# Side-chain substitutions in a minibinder against a copper-binding protein

The target is a copper-binding protein from Acidobacteriota, possibly a single domain of it.

Target sequence: MKRRSFVTAALAAVCTACAKKGENRFDYGEAKKKYELKGVVVNLKPEDRVVVVKHEKIGDWMEAMTMEFPVPSAEEFGKLKPGAAIRATVNVNDMFFWLTGITVE

Starting binder sequence: GPGELDFVIRVRVVWKKPGVKTVRVRVVYKTKSGRPDERVVEAQPKKPPIEFLFWHARKKVDQSTIRIVVDLLDHLQQ

Folding the sequences together gives this model.
């Protein structure tokens, strides 16, 4: 059977132009778009202040999937536990994204 | 710390093959200490294209080792 499938890596630049000298690794600029996330916490990566979330479709930005999200606020990150159902705001600026406004159900 | 920021890998998958139920993307790399690691994401899109974003801590990832593997699967959650 011939395969006609393609992987099109649209220019997926590792954005070093977004990589400033980083006293604050979470300096992602101002959000250009915001979305609502609903999902379940799968795992936590505290060293990086990252949450892994199995989330529902996020507006027109991202299909339902399991994805890692940085959480710049230590206080907000501290609310999270594996298995928790959450809502949050997804902030997007170009290729950067991060969670704020986290509510645990 | 070393003062490096995070980076994002964006993968857009386009296909024409009928019967695709699941798209799996694996981002495979070594850490800077040489340890193999990966991130795996699956989705069940109804039609192409689908876009994945992978967040990675820059200081943990040896970027020269990054490989991206895409699987088009005809079953749910293979």

All structures here are computed, and every statement about binding is a prediction drawn from a modeled interface rather than a measurement.

## Round 1: I50R+R58Y

With I50R+R58Y, computed binding goes down relative to the starting design, which remains the incumbent. The pair puts a charge in place of a hydrophobic side chain on the binder's fourth strand and an aromatic ring in place of a loop arginine. Neither design can be placed reliably on the target, so no contact explains the loss.

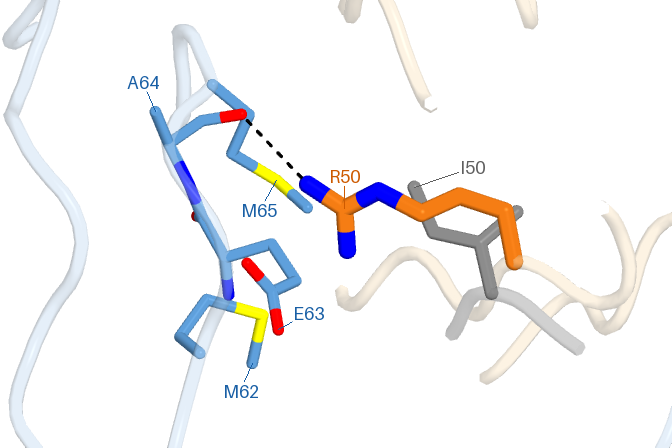
The I50R site near target Met62, Glu63 and Met65, with the old side chain in gray, the new one in orange and target residues in blue. These views use one predicted model apiece and draw its polar contacts as dashes; the discussion ignores those that don't recur across predictions.

## Round 2: D6W+R12L

D6W+R12L is predicted to be deleterious. Both mutations replace charged residues on the binder's first strand with hydrophobic ones. The binding geometry stays uncertain, and the two effects cannot be separated.

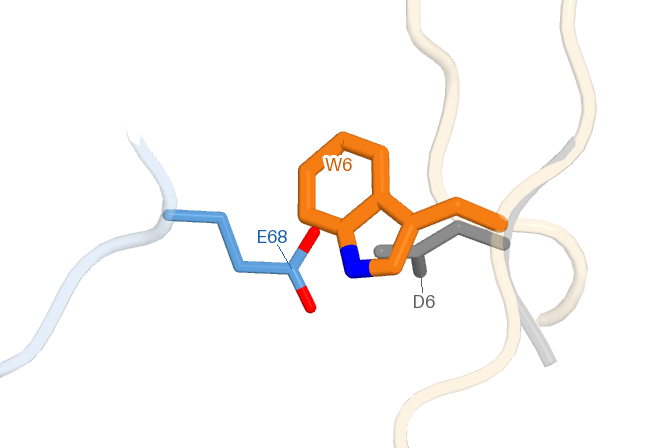
D6W near target Glu68, with the old binder superimposed on the new pose.

## Round 3: D6P

The predicted effect of D6P is negative. Proline removes both the carboxylate and the backbone NH at binder position 6. It generally suits strands poorly, which may matter here, although there is no dependable model of the complex to support that reading.

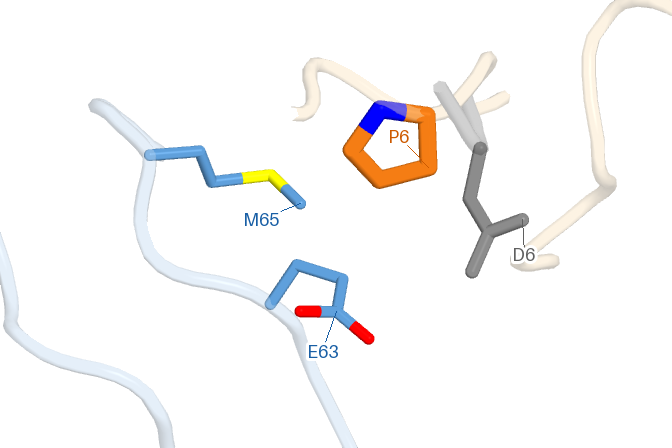
D6P beside target Glu63 and Met65, with the old binder overlaid on the new pose.

## Round 4: L72R

The L72R variant is expected to be a weaker binder than the incumbent. A leucine on the binder's fifth strand gives way to a longer, positively charged side chain. With no settled orientation for either design, the cause remains open.

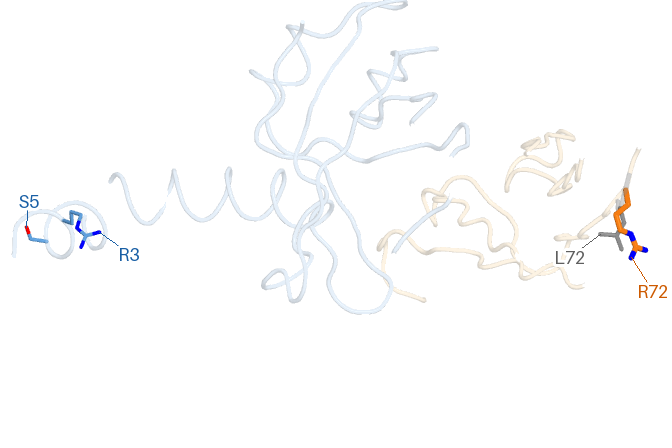
L72R with target Arg3 and Ser5.

## Round 5: R39E

R39E is predicted to destabilize the complex. It reverses a charge on the binder's third strand, so an electrostatic penalty is plausible, but the models are too uncertain to identify a partner for either residue.

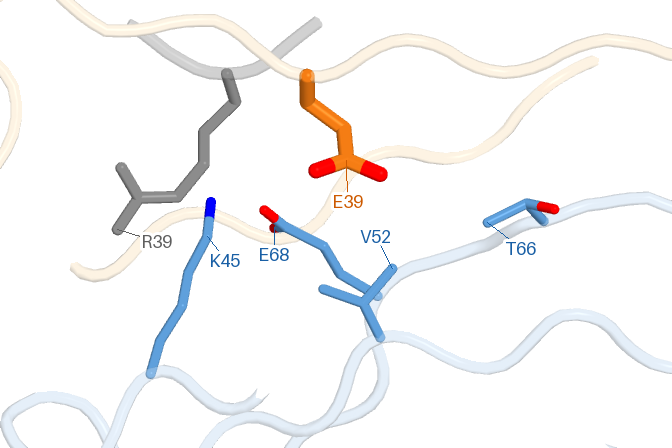
R39E among target Lys45, Val52, Thr66 and Glu68.

## Round 6: L53F

Computed binding goes down with L53F. This position on the binder's fourth strand stays hydrophobic but takes on a larger, more rigid side chain. The binder still lacks a well-defined placement, so a poor steric fit is only a conjecture.

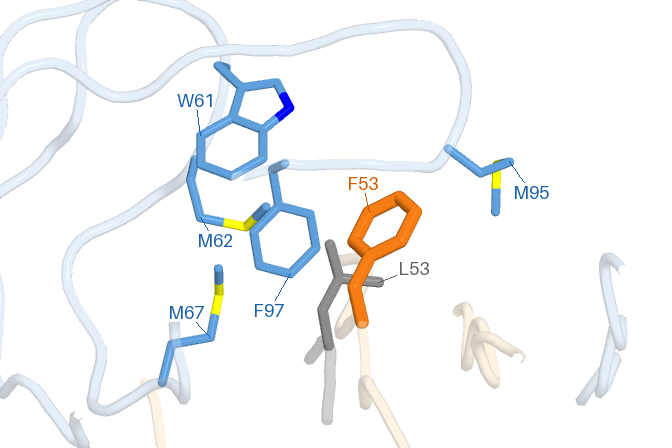
L53F with target Trp61, Met62, Met67, Met95 and Phe97.

## Round 7: A43F

A43F has a negative predicted effect. An aromatic ring adds considerable bulk to the binder's third strand, and there are no trustworthy contacts to account for the result. The starting design is still the incumbent.

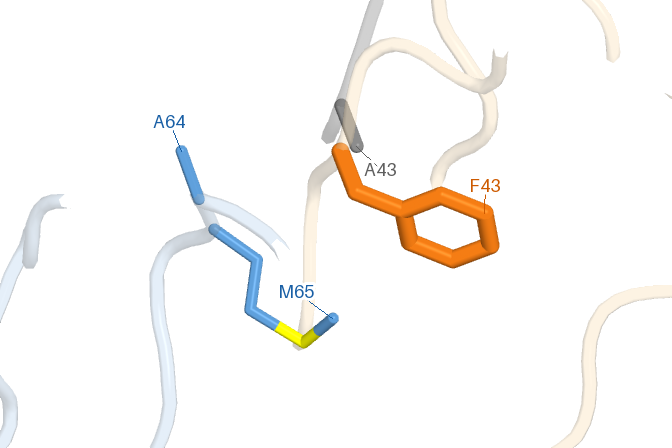
A43F next to target Ala64 and Met65.

## Round 8: W55Q

W55Q is predicted to be strongly beneficial, and the variant becomes the incumbent. With tryptophan at this fourth-strand position the binder has no reliable placement, whereas with glutamine it adopts a defined one. Binder Gln55 hydrogen-bonds to target Tyr28 and to the backbone of target Phe97, while lying against target Tyr28, Phe96 and Phe97.

A glutamine amide can both donate and accept hydrogen bonds at the end of a slender, flexible chain. The likely inference is that it reaches polar groups within this aromatic patch in a way that the bulky indole cannot.

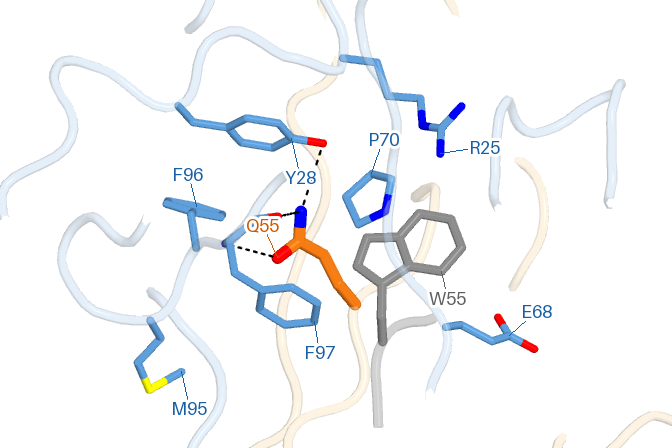
W55Q and its target surroundings, including Tyr28, Phe96 and Phe97.

## Round 9: R12F

R12F sends computed binding sharply down from that of the W55Q incumbent. Arg12, on the binder's first strand, only grazes target Leu11, and phenylalanine makes no persistent contact at all. So small a difference does not explain so large a loss, which may arise within the binder itself.

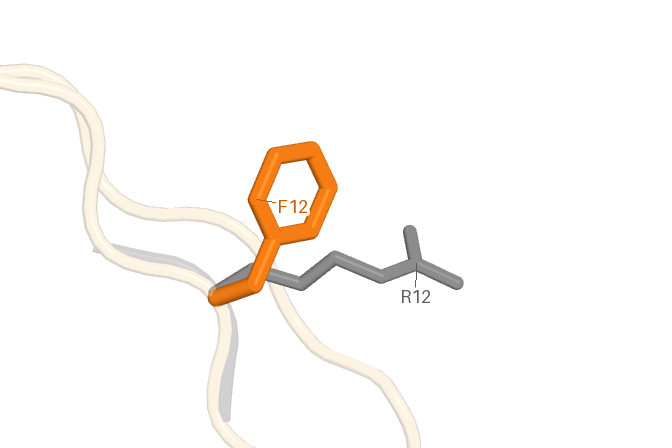
R12F with the old binder superimposed on the new pose and no target residue near enough to draw.

## Round 10: Q55D

Q55D is predicted to destabilize the complex greatly. The defined binding geometry disappears, along with the modeled hydrogen bonds from binder Gln55 to target Tyr28 and Phe97. Aspartate is shorter, is charged and has no side-chain hydrogen to donate, which suggests that polarity alone is insufficient at this site.

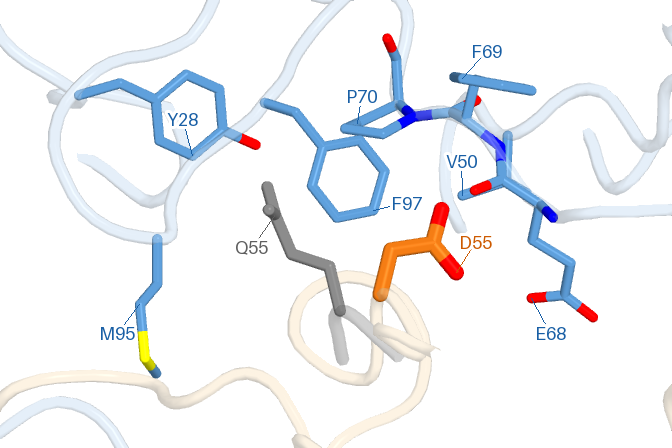
Q55D near target Tyr28, Glu68 and Phe97, with the variant overlaid on the earlier design's pose.

## Round 11: V13K

The V13K variant is expected to be a much weaker binder. Binder Val13 has no lasting contact with the target, yet with lysine there the complex becomes uncertain. Direct contacts offer no explanation. Valine favors strand structure, so it may help keep the binder's first strand in shape.

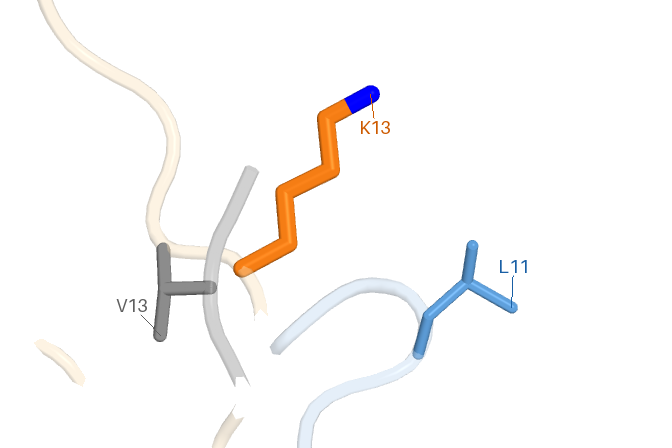
V13K alongside target Leu11.

## Round 12: G3R+V8W

The predicted effect of G3R+V8W is strongly negative. In the incumbent, binder loop residue Gly3 brushes target Gly22, Glu23 and Asn24, while binder Val8, on the first strand, rests against target Met95 and Phe96. The variant cannot be positioned with confidence. Tryptophan may overfill the space that valine occupies, or the loop may need glycine's flexibility, but neither mutation is tested alone.

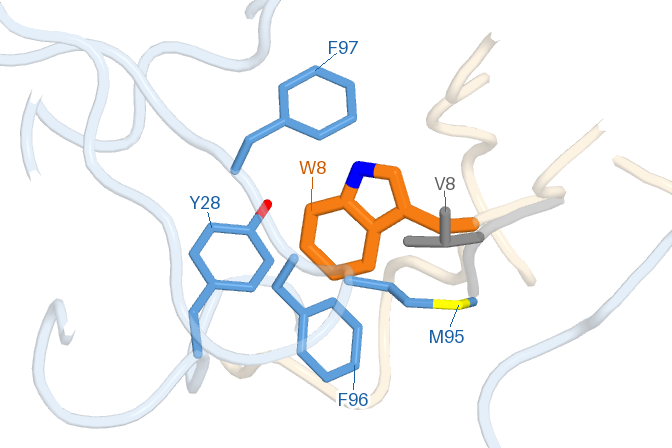
V8W near target Tyr28, Met95, Phe96 and Phe97, with the variant superimposed on the earlier design's pose.

## Round 13: D6E

D6E is predicted to be deleterious. Binder Asp6 forms a salt bridge and a main-chain hydrogen bond with target Arg25, hydrogen-bonds to target Tyr28, and sits closely against both. Glutamate keeps the salt bridge and the tyrosine contacts but loses the main-chain bond and the packing with the arginine.

The binder also shifts, and its Leu5 parts from target Asp27, Tyr28 and Phe96. One extra methylene apparently preserves the charge pairing at the cost of displacing the neighboring backbone.

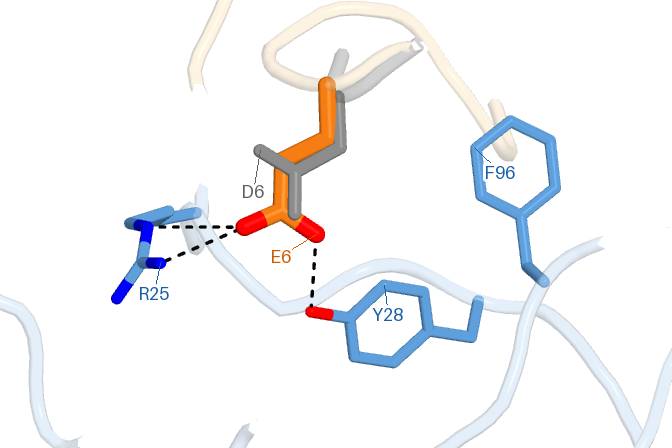
D6E with target Arg25, Tyr28 and Phe96, the old binder being overlaid on the new pose.

## Round 14: Q55V

With Q55V, computed binding goes down steeply. Valine is short and branched and cannot reproduce the side-chain hydrogen bonds to target Tyr28 and Phe97, and the binder no longer finds a dependable orientation. Tryptophan, aspartate and valine all fare far worse than glutamine, which points to a combined need for reach, modest bulk and neutral hydrogen bonding.

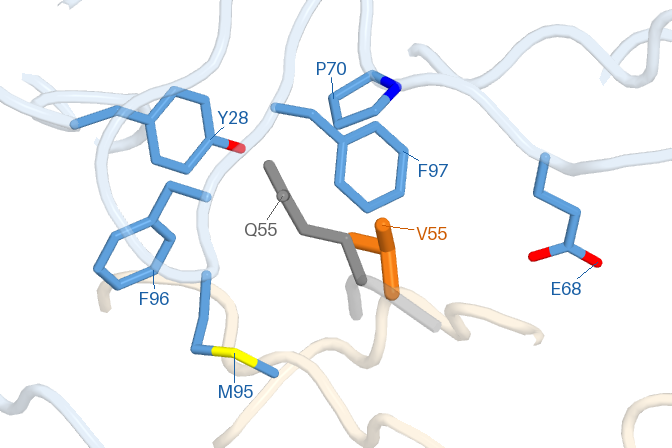
Q55V among target Tyr28, Pro70, Phe96 and Phe97.

## Round 15: L5K

L5K is expected to give a weaker binder, leaving W55Q as the incumbent. Binder loop residue Leu5 lies against target Asp27, Tyr28 and Phe96. Lysine keeps the contact with the aspartate and adds a salt bridge to it, but leaves both aromatic rings. The binder moves, and its Ala57 loses touch with target Arg25. The new ion pair seemingly fails to repay the lost packing.

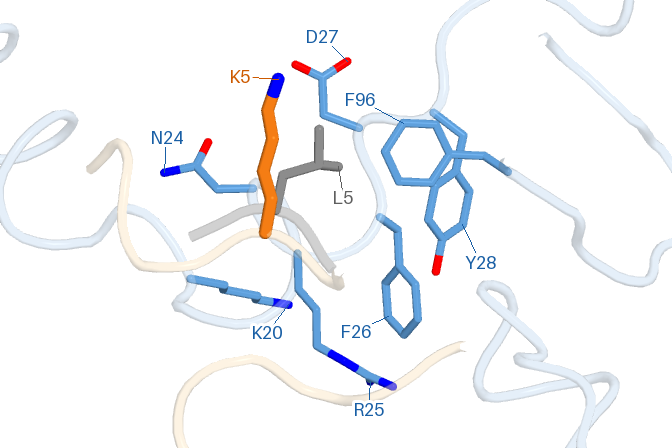
L5K with nearby target residues, including Arg25, Asp27, Tyr28 and Phe96.

## Round 16: L5N+R10L

Computed binding goes up with L5N+R10L, and both mutations join W55Q in the incumbent. Binder Asn5 gives up leucine's contacts with target Asp27, Tyr28 and Phe96, instead hydrogen-bonding to the backbone of target Asn24 and leaning on target Arg25. On the first strand, binder Leu10 retains arginine's contact with target Met95 and gains a main-chain hydrogen bond with target Ala13.

The binder resettles, so that its Pro2 meets target Tyr28 and Gly29 and its Gly3 pairs backbone to backbone with target Asp27. The main-chain bond between binder Asp6 and target Arg25 is lost. Leucine may be the better nonpolar partner for methionine, and the new loop contacts may offset those surrendered, but neither mutation can be credited individually.

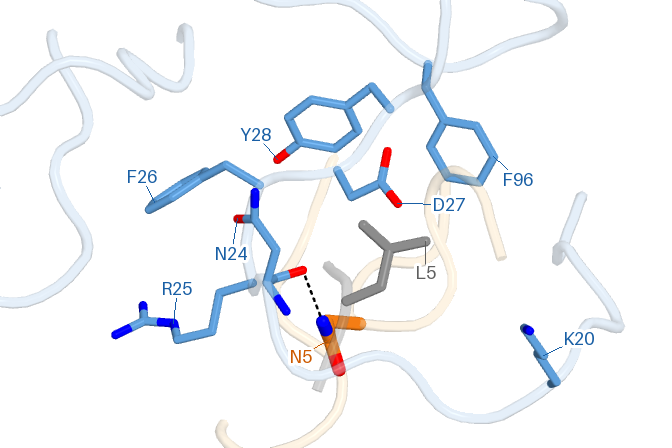
L5N with target Asn24, Arg25, Asp27 and Tyr28 among the residues drawn.

## Round 17: D71E

D71E is predicted to be neutral and is not carried forward. Neither acid makes a sustained contact with the target from this position on the binder's fifth strand. Although the pose shifts, a change that conserves charge away from the contact surface appears to matter little.

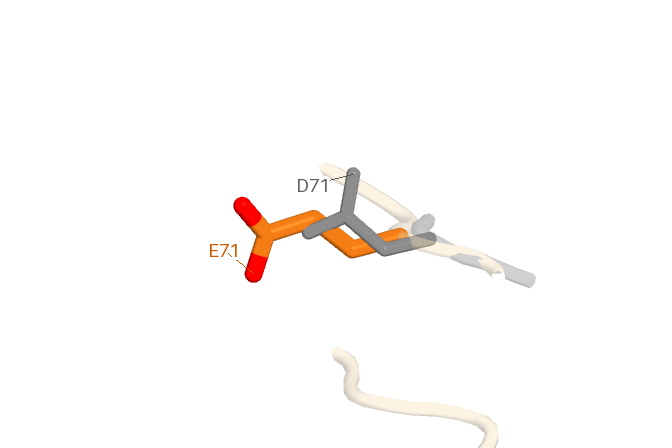
D71E, with no target residue close enough to be shown.

## Round 18: E4K

E4K leaves computed binding essentially unchanged, and the incumbent stands. Binder loop residue Glu4 touches target Lys21 and hydrogen-bonds to the backbone of target Gly22, whereas lysine has no consistent partner. These contacts probably contribute little net stability, perhaps because water competes for the same polar groups.

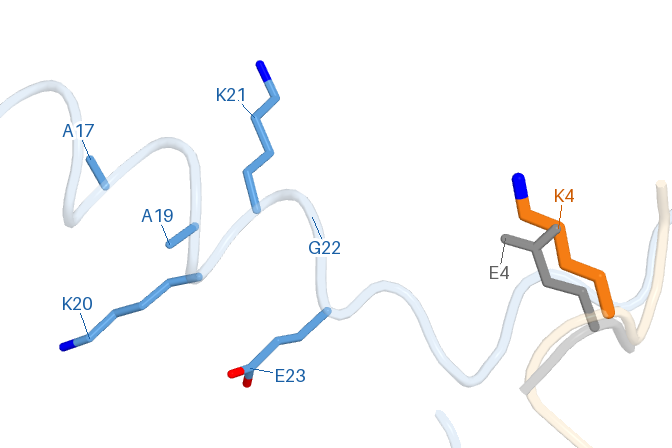
E4K near target Lys20, Lys21, Gly22 and Glu23.

## Round 19: V41A

V41A is predicted to stabilize the complex greatly and is added to the incumbent. On the binder's third strand, Val41 rests on target Met65, whereas alanine contacts target Met67. Nearby, the backbone of binder Glu38 gains a hydrogen bond to target Lys45, and binder Arg39 gains a salt bridge with target Asp48. Binder Asp37 also comes close to that aspartate, a potentially repulsive pairing.

The smaller side chain plausibly lets the strand seat more closely, so much of the predicted benefit may come through its neighbors.

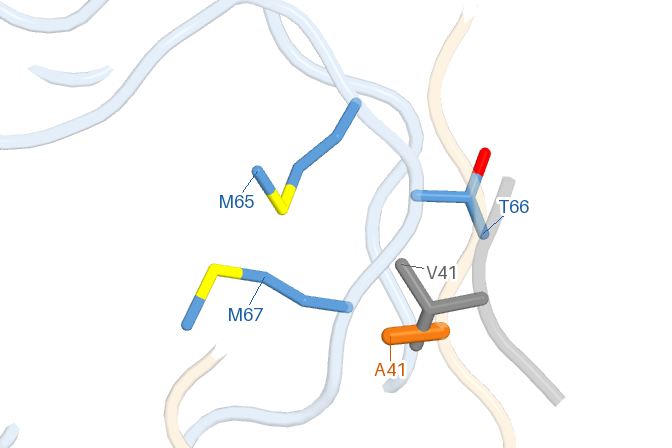
V41A beside target Met65, Thr66 and Met67.

## The resulting design: L5N+R10L+V41A+W55Q

The best design of the series carries L5N+R10L+V41A+W55Q. It is expected to be a far stronger binder than the starting design, and its interface is modeled with confidence.

Final binder sequence: GPGENDFVILVRVVWKKPGVKTVRVRVVYKTKSGRPDERVAEAQPKKPPIEFLFQHARKKVDQSTIRIVVDLLDHLQQ

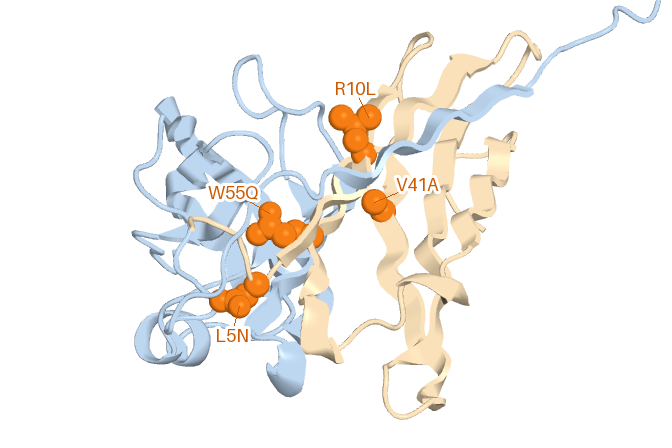
The whole final complex, with the target in pale blue, the binder in pale orange and the side chains that differ from the start as orange spheres.

## What the predictions favor against this target

The clearest preference lies at the target's aromatic patch of Tyr28, Phe96 and Phe97. The predictions favor glutamine at binder position 55, where it combines packing with hydrogen bonds, and strongly disfavor tryptophan, aspartate and valine. At binder position 6 they favor the short acid aspartate, which engages target Arg25 and Tyr28, over glutamate or proline.

Backbone pairing extends the modeled interface: binder Val8, Leu10, Arg12, Val14 and Lys16 hydrogen-bond to target Cys15, Ala13, Leu11, Ala9 and Val7, respectively. Moderate aliphatic side chains at binder positions 8 and 10 cover target Met95, with Leu10 favored in combination with loop residue Asn5. Binder Arg12 and Val13 are best retained, since phenylalanine at the former or lysine at the latter carries a large predicted cost.

Opposite target Met65 and Met67, the predictions favor small residues, with alanine preferred to valine at binder position 41 and to phenylalanine at 43. In the final model, binder Arg39 pairs with target Asp48 and Glu68, consistent with a preference for positive charge there. Aliphatic side chains suit binder position 50 against target Met65, position 53 against target Trp61, Met62 and Phe97, and position 72 against target Thr8.

Binder positions 4 and 71 tolerate the substitutions tried. Elsewhere, the predictions argue against adding aromatic bulk to the contacting strands and against giving up nonpolar packing merely to gain a salt bridge.